The target was a sigma-70 family RNA polymerase sigma factor from Owenweeksia hongkongensis.

Target sequence: MANSYSSKNAQEARVIISGVQSGDRQQFEMLYDNYAPLLLGVISRVVEDERLAAEVLKDTFIKIRKDMIDGHCSADNLCTWMLSTARNLSLKVVGDRKLDQQLEETAGALELVLQRGYTVAQASEKLGMSEKEICQALHAELTTKWSQKG

Starting minibinder sequence: SFLKEILELLDELLDGDFDDQPIIVEKLIKLLNKIKESGIDVEEYIEEARELLKKIENGEANQKTKNKIVELMVRIFMKVFSAEYEKRLKN

Computed backbone of the complex, before any changes:
Amino acid sequence: MANSYSSKNAQEARVIISGVQSGDRQQFEMLYDNYAPLLLGVISRVVEDERLAAEVLKDTFIKIRKDMIDGHCSADNLCTWMLSTARNLSLKVVGDRKLDQQLEETAGALELVLQRGYTVAQASEKLGMSEKEICQALHAELTTKWSQKG
Amino acid sequence: SFLKEILELLDELLDGDFDDQPIIVEKLIKLLNKIKESGIDVEEYIEEARELLKKIENGEANQKTKNKIVELMVRIFMKVFSAEYEKRLKN
């Protein structure tokens, strides 16, 4: 049973990959229907925003389809590869969002302190950031502008 | 829920190294026994998990075994997902 079962799973994966490579849209639709709940579950453990998680799921299947067509996946590890793809995209999206939030906070601190004359304490109260965070944001922006100019 | 516990073990497996495989499979067997007690027929998955644990204990904690554990967890997820969907239709 175990040997026959393992070989059958690899055979089923090869059929799916071959079908997608030959343009069989029903084969990919079956893959989506079978795996979407699982992949969304994996994504949702990383991406808490339901709308963003749904977007990551869509991007995951786009990447899975492209990699199957390009021959960048193996029947022997199809499940592991799909799950890793979903998880890696989820981690990237969360990391990118945190960076964007940090950039927005930096811009707000710079405007208040440097353009409107707020003290660090006043900017801290206005933005809901600690005084340490305000100072770090100002330092990061000045360091960045220094590096670009140099 | 059982689905969340399966996903948690899957995360541990994907994040871990090969030395984590025996602990993860032991946790999976414990989870499968809970699922069995709830009335979902998972006896075949318990037997598969025990066979994988034997292979791991005999030195086969490798990528091939990791892939087999992932495939098993996926089948368990699908089984539990279907069973929970059927319960919701009756309620």

All structures and binding outcomes described here were computed from models rather than measured.

With the binder's Asn67 swapped to Ile, predicted binding to the target was worse. Asn67 had hydrogen-bonded to the target's Thr80 and Asp76 backbone while resting against Asn77. The new design could not be placed reliably, plausibly because a hydrocarbon side chain cannot supply those bonds. The starting sequence remained the baseline.

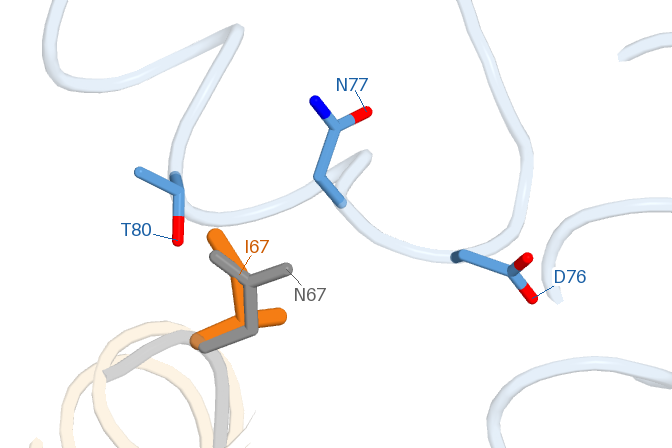
Asn67 (gray) to Ile (orange), overlaid on the earlier pose, with target Asp76, Asn77 and Thr80 in blue. Dashes in these pictures mark polar contacts in a single prediction; the text follows the consensus of the predictions, so the two can differ.

The next swap was Met78 to Ser, and its computed effect was a tighter hold on the target. Methionine had lain against target Asn34 and Tyr35, whereas serine made no lasting contact, and binder Leu7 gained a contact with target Val42. Removing bulk may have let the binder settle more favorably. This design became the baseline.

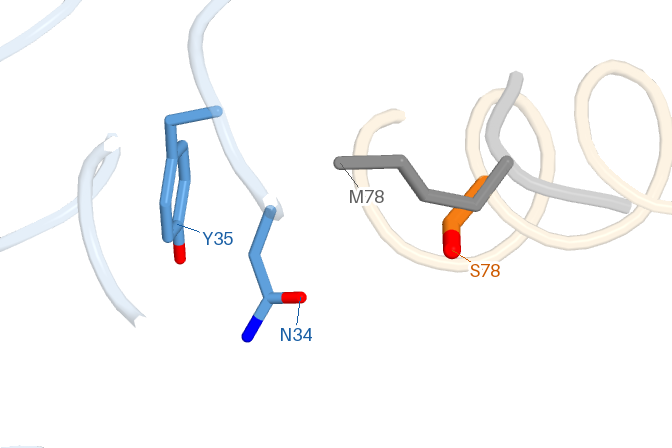
Met78 to Ser, beside target Asn34 and Tyr35.

Swapping Glu71 to Gly left a weaker predicted binder, and the design was set aside. The glutamate had leaned on target Cys79, while glycine had no steady partner. Both the lost contact and glycine's tendency to destabilize helices could have contributed.

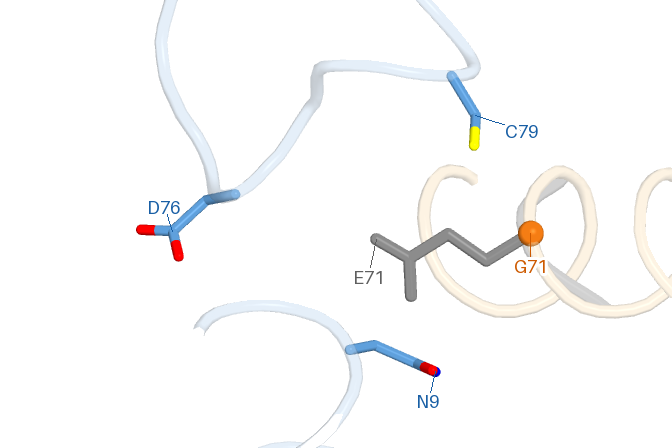
Glu71 to Gly, with target Asn9, Asp76 and Cys79.

Introducing Leu7 to Asp, Glu8 to Trp, Arg75 to Tyr and Phe77 to Lys gave far looser predicted binding. In the baseline, Leu7 had sat against target Gly41, Val42 and Arg45, and Phe77 against Pro37 and Leu38. Glu8 had met target Arg45, and Arg75 had grazed Asn9. No dependable pose emerged, and the design was dropped. Charges at formerly hydrophobic contacts were a likely cause, although no swap was tested separately.

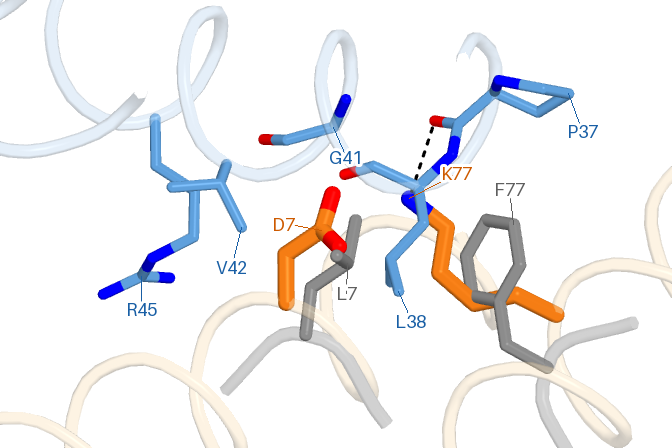
Leu7 to Asp and Phe77 to Lys, with target Pro37, Leu38, Gly41, Val42 and Arg45.

The affinity of the Phe77 to Ile design was estimated to be far below that of the baseline, which was retained. Without the ring covering target Pro37 and Leu38, the binder had no well-defined placement. Isoleucine is also hydrophobic, so side-chain size or shape seemed to matter here.

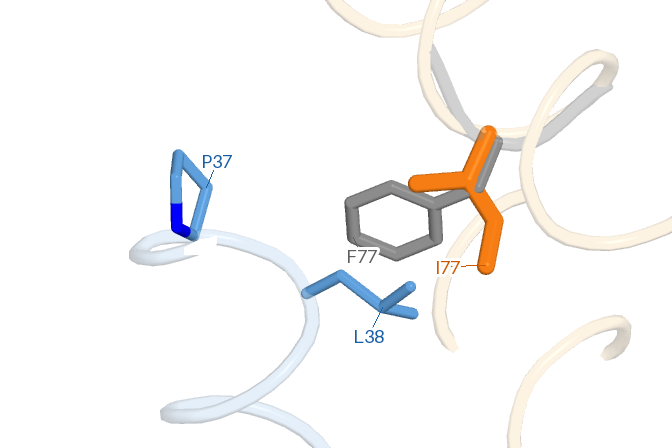
Phe77 to Ile, overlaid on the earlier pose, with target Pro37 and Leu38.

Under the Asn67 to Asp swap, modelled binding was essentially unaffected, and the baseline stood. Aspartate kept the hydrogen bond to target Thr80 but lost the contact with Asn77, while binder Arg75 gained a hydrogen bond to target Tyr5. Its close resemblance to asparagine in shape probably made it acceptable.

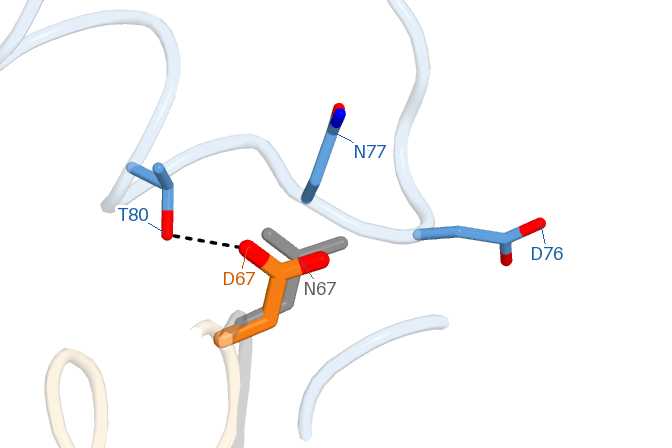
Asn67 to Asp, near target Asp76, Asn77 and Thr80.

The following design combined Leu7 to Thr, Leu14 to Pro, Glu44 to Asp and Glu71 to Asp, and its predicted hold was far looser. Leu7 had covered target Gly41, Val42 and Arg45; Leu14 had skimmed Thr80, Leu83, Ser84 and Arg87; Glu71 had touched Cys79; and Glu44 had lacked a steady target partner. The design found no convincing pose and was discarded. Proline may have disrupted the first helix, or threonine offered too little hydrophobic surface, but the effects could not be separated.

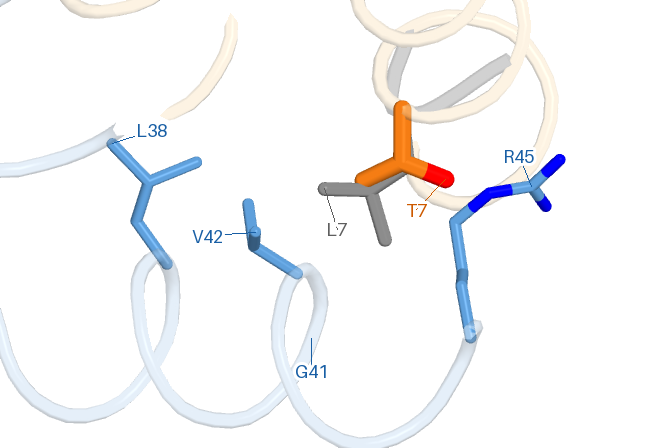
Leu7 to Thr, overlaid on the earlier pose, with target Leu38, Gly41, Val42 and Arg45.

Swapping Phe77 to Leu produced a much weaker binder in the predictions, so phenylalanine stayed. The packing against target Pro37 and Leu38 again gave way to an uncertain pose. Since leucine suits helices well, the missing aromatic ring was the likelier explanation for both aliphatic swaps.

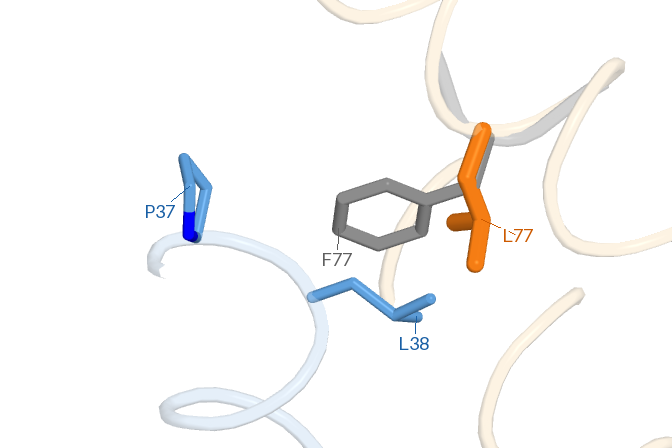
Phe77 to Leu, overlaid on the earlier pose, with target Pro37 and Leu38.

When Asn67 to Ser was introduced, computed binding became far looser, and the swap was rejected. The baseline asparagine had engaged target Asn77 and Thr80, but the serine design could not be positioned with confidence. Serine can hydrogen-bond but is shorter, suggesting that this site needed reach as well as polarity.

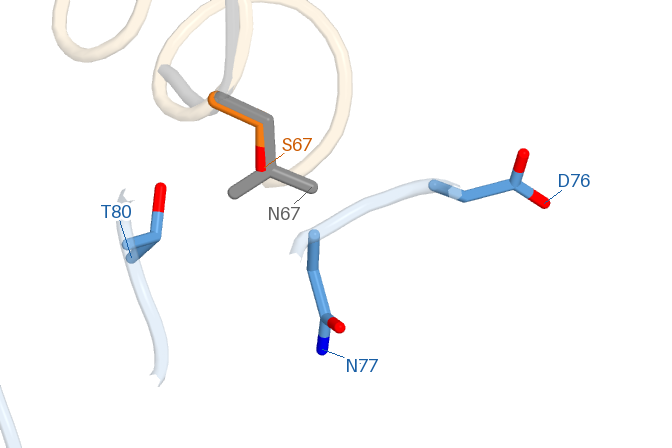
Asn67 to Ser, overlaid on the earlier pose, with target Asp76, Asn77 and Thr80.

The Val74 to Ala design had a higher estimated affinity than the baseline and replaced it. Valine had pressed against target Tyr35, Leu38 and Cys79, whereas alanine only brushed Leu38 and Cys79. Binder Glu8 and Glu71 also lost their respective contacts with target Arg45 and Cys79. These losses did not explain the gain, which may have reflected alanine's smaller size or greater preference for helices.

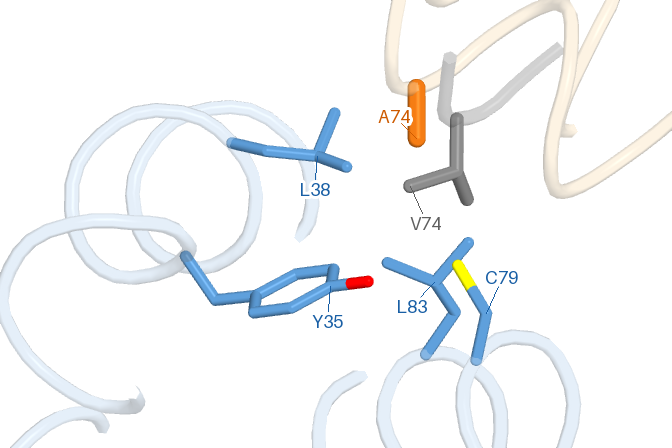
Val74 to Ala, with target Tyr35, Leu38, Cys79 and Leu83.

With Lys34 swapped to Arg, predicted binding was about the same, and lysine was kept. Neither side chain engaged the target steadily from the binder's second helix, and the positive charge was conserved. Binder Glu8 regained its contact with target Arg45, without evident benefit.

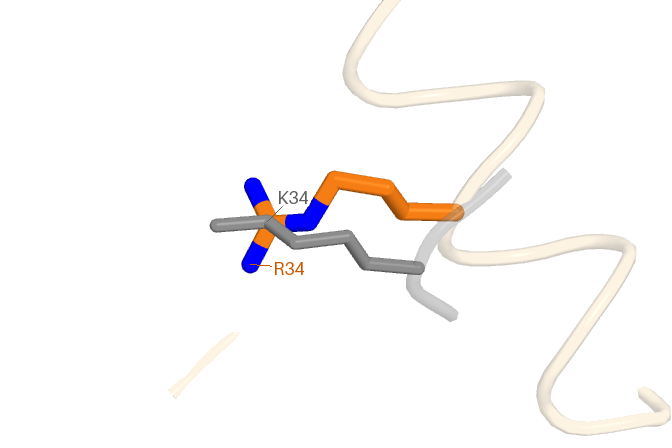
Lys34 to Arg, with no target residue near enough to draw.

Leu10 to Ile, Tyr45 to Asn, Lys68 to Glu and Phe77 to Tyr came together, and the modelled hold tightened. Ile10 preserved the contact with target Leu83, which binder Val70 now also reached, while position 45 still had no steady target contact. Glu68 kept the hydrogen bond to target Ser6 but gave up lysine's packing on Tyr5. Tyr77 lay over target Pro37 and Leu38 as phenylalanine had, consistent with an aromatic preference. No single swap could be credited, and all four entered the baseline.

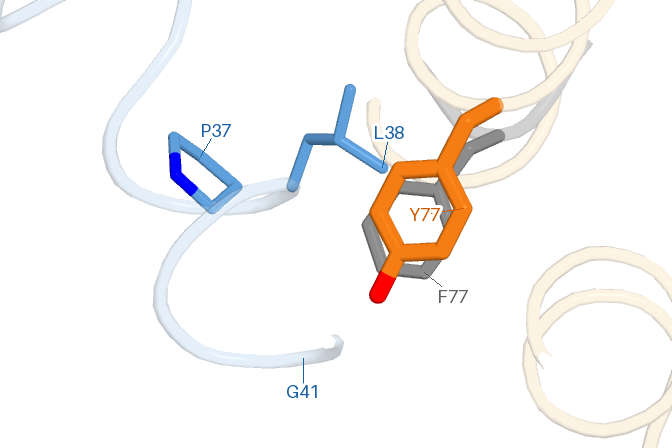
Phe77 to Tyr, with target Pro37, Leu38 and Gly41.

Swapping Ile23 to Glu gave a design expected to bind much like the baseline, and it was not adopted. This second-helix position had no persistent target contact before or after, which probably explained its tolerance of a charge.

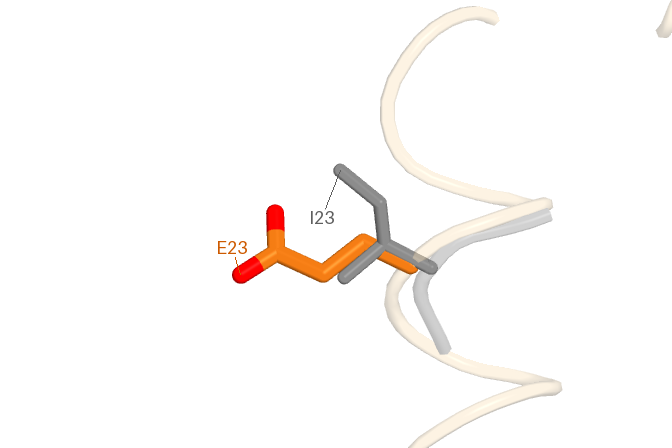
Ile23 to Glu, with no target residue near enough to draw.

Introducing Asn67 to Val loosened predicted binding, so asparagine remained. Valine still touched target Asn77, but the hydrogen bonds to Thr80 and the Asp76 backbone disappeared, as did the contact between binder Ile10 and target Leu83. Packing alone apparently could not replace the polar interactions.

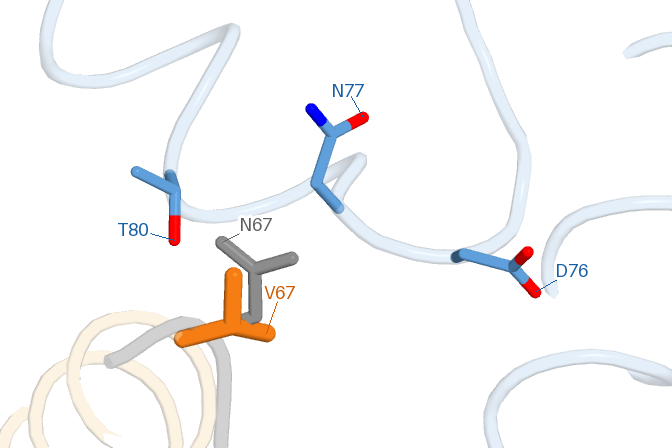
Asn67 to Val, near target Asp76, Asn77 and Thr80.

The estimated affinity of the Gly16 to Ala design was close to that of the baseline, which went unchanged. Neither residue in this binder loop made stable contact with the target. Binder Ile10 lost its contact with target Leu83 at no clear cost, hinting that this contact was dispensable.

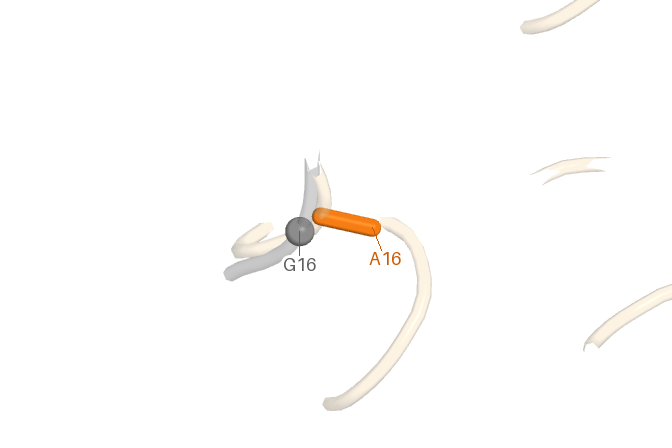
Gly16 to Ala, with no target residue near enough to draw.

Under the combined swaps Leu7 to Lys, Glu8 to Arg, Glu68 to Gln and Tyr77 to Phe, predicted binding was far worse. Leu7 had rested on target Gly41, Val42 and Arg45, with Glu8 just reaching Arg45. Glu68 had bonded to target Ser6, and Tyr77 had covered Pro37 and Leu38. The design yielded no trustworthy pose and was dropped. Because earlier baselines had accommodated Phe77, suspicion fell more on losing Leu7 and placing positive charges near target Arg45, though neither cause was isolated.

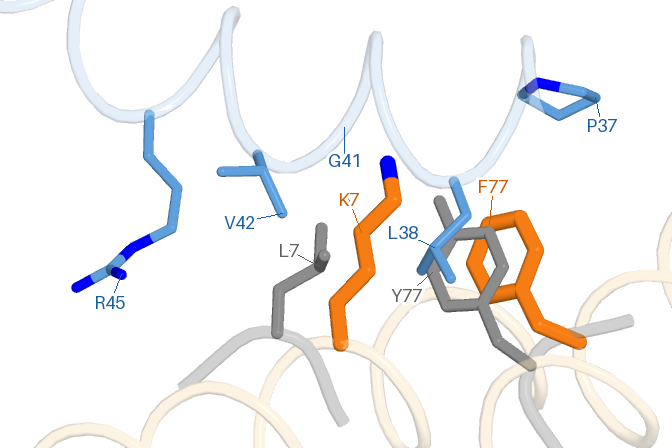
Leu7 to Lys and Tyr77 to Phe, with target Pro37, Leu38, Gly41, Val42 and Arg45.

The best design overall carried Leu10 to Ile, Tyr45 to Asn, Lys68 to Glu, Val74 to Ala, Phe77 to Tyr and Met78 to Ser. It was predicted to bind far better than the start, with a confidently modelled interface.

Final sequence: SFLKEILELIDELLDGDFDDQPIIVEKLIKLLNKIKESGIDVEENIEEARELLKKIENGEANQKTKNEIVELMARIYSKVFSAEYEKRLKN

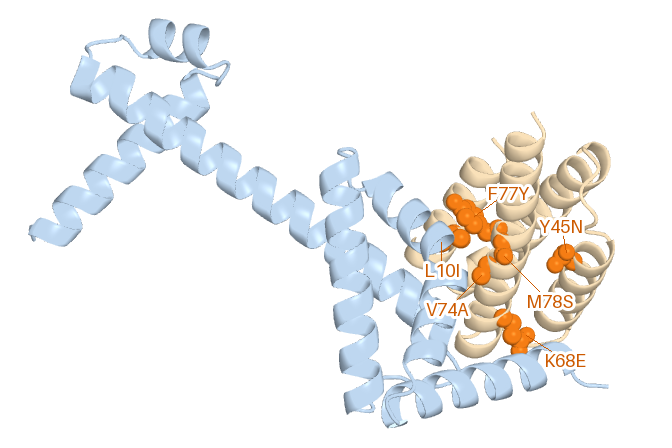
The final complex, with the target pale blue, the binder pale orange and side chains that differ from the start as orange spheres.

The predictions favored a binder that met this target with its first and fourth helices. On the first, Leu7 lay against target Gly41, Val42 and Arg45, and Ile10 against Leu83. Binder Asp11 formed salt bridges with target Arg45 and Arg87, and Asp15 with Arg87, although neither aspartate was varied.

On the fourth helix, the clearest preferences were an aromatic ring at position 77, over target Pro37 and Leu38, and Asn or Asp at position 67, hydrogen-bonded to target Thr80. Small residues were favored at positions 74 and 78. Binder Glu68, Glu71 and Arg75 hydrogen-bonded to target Ser6, Asn9 and Tyr5 respectively, while binder Val70 and Phe81 added hydrophobic packing.

The predictions argued against Ile or Leu at position 77, Ile, Val or Ser at 67, and Gly at 71. Polar or charged replacements for Leu7 and a proline in the first helix also looked unfavorable, but that evidence came only from combined swaps.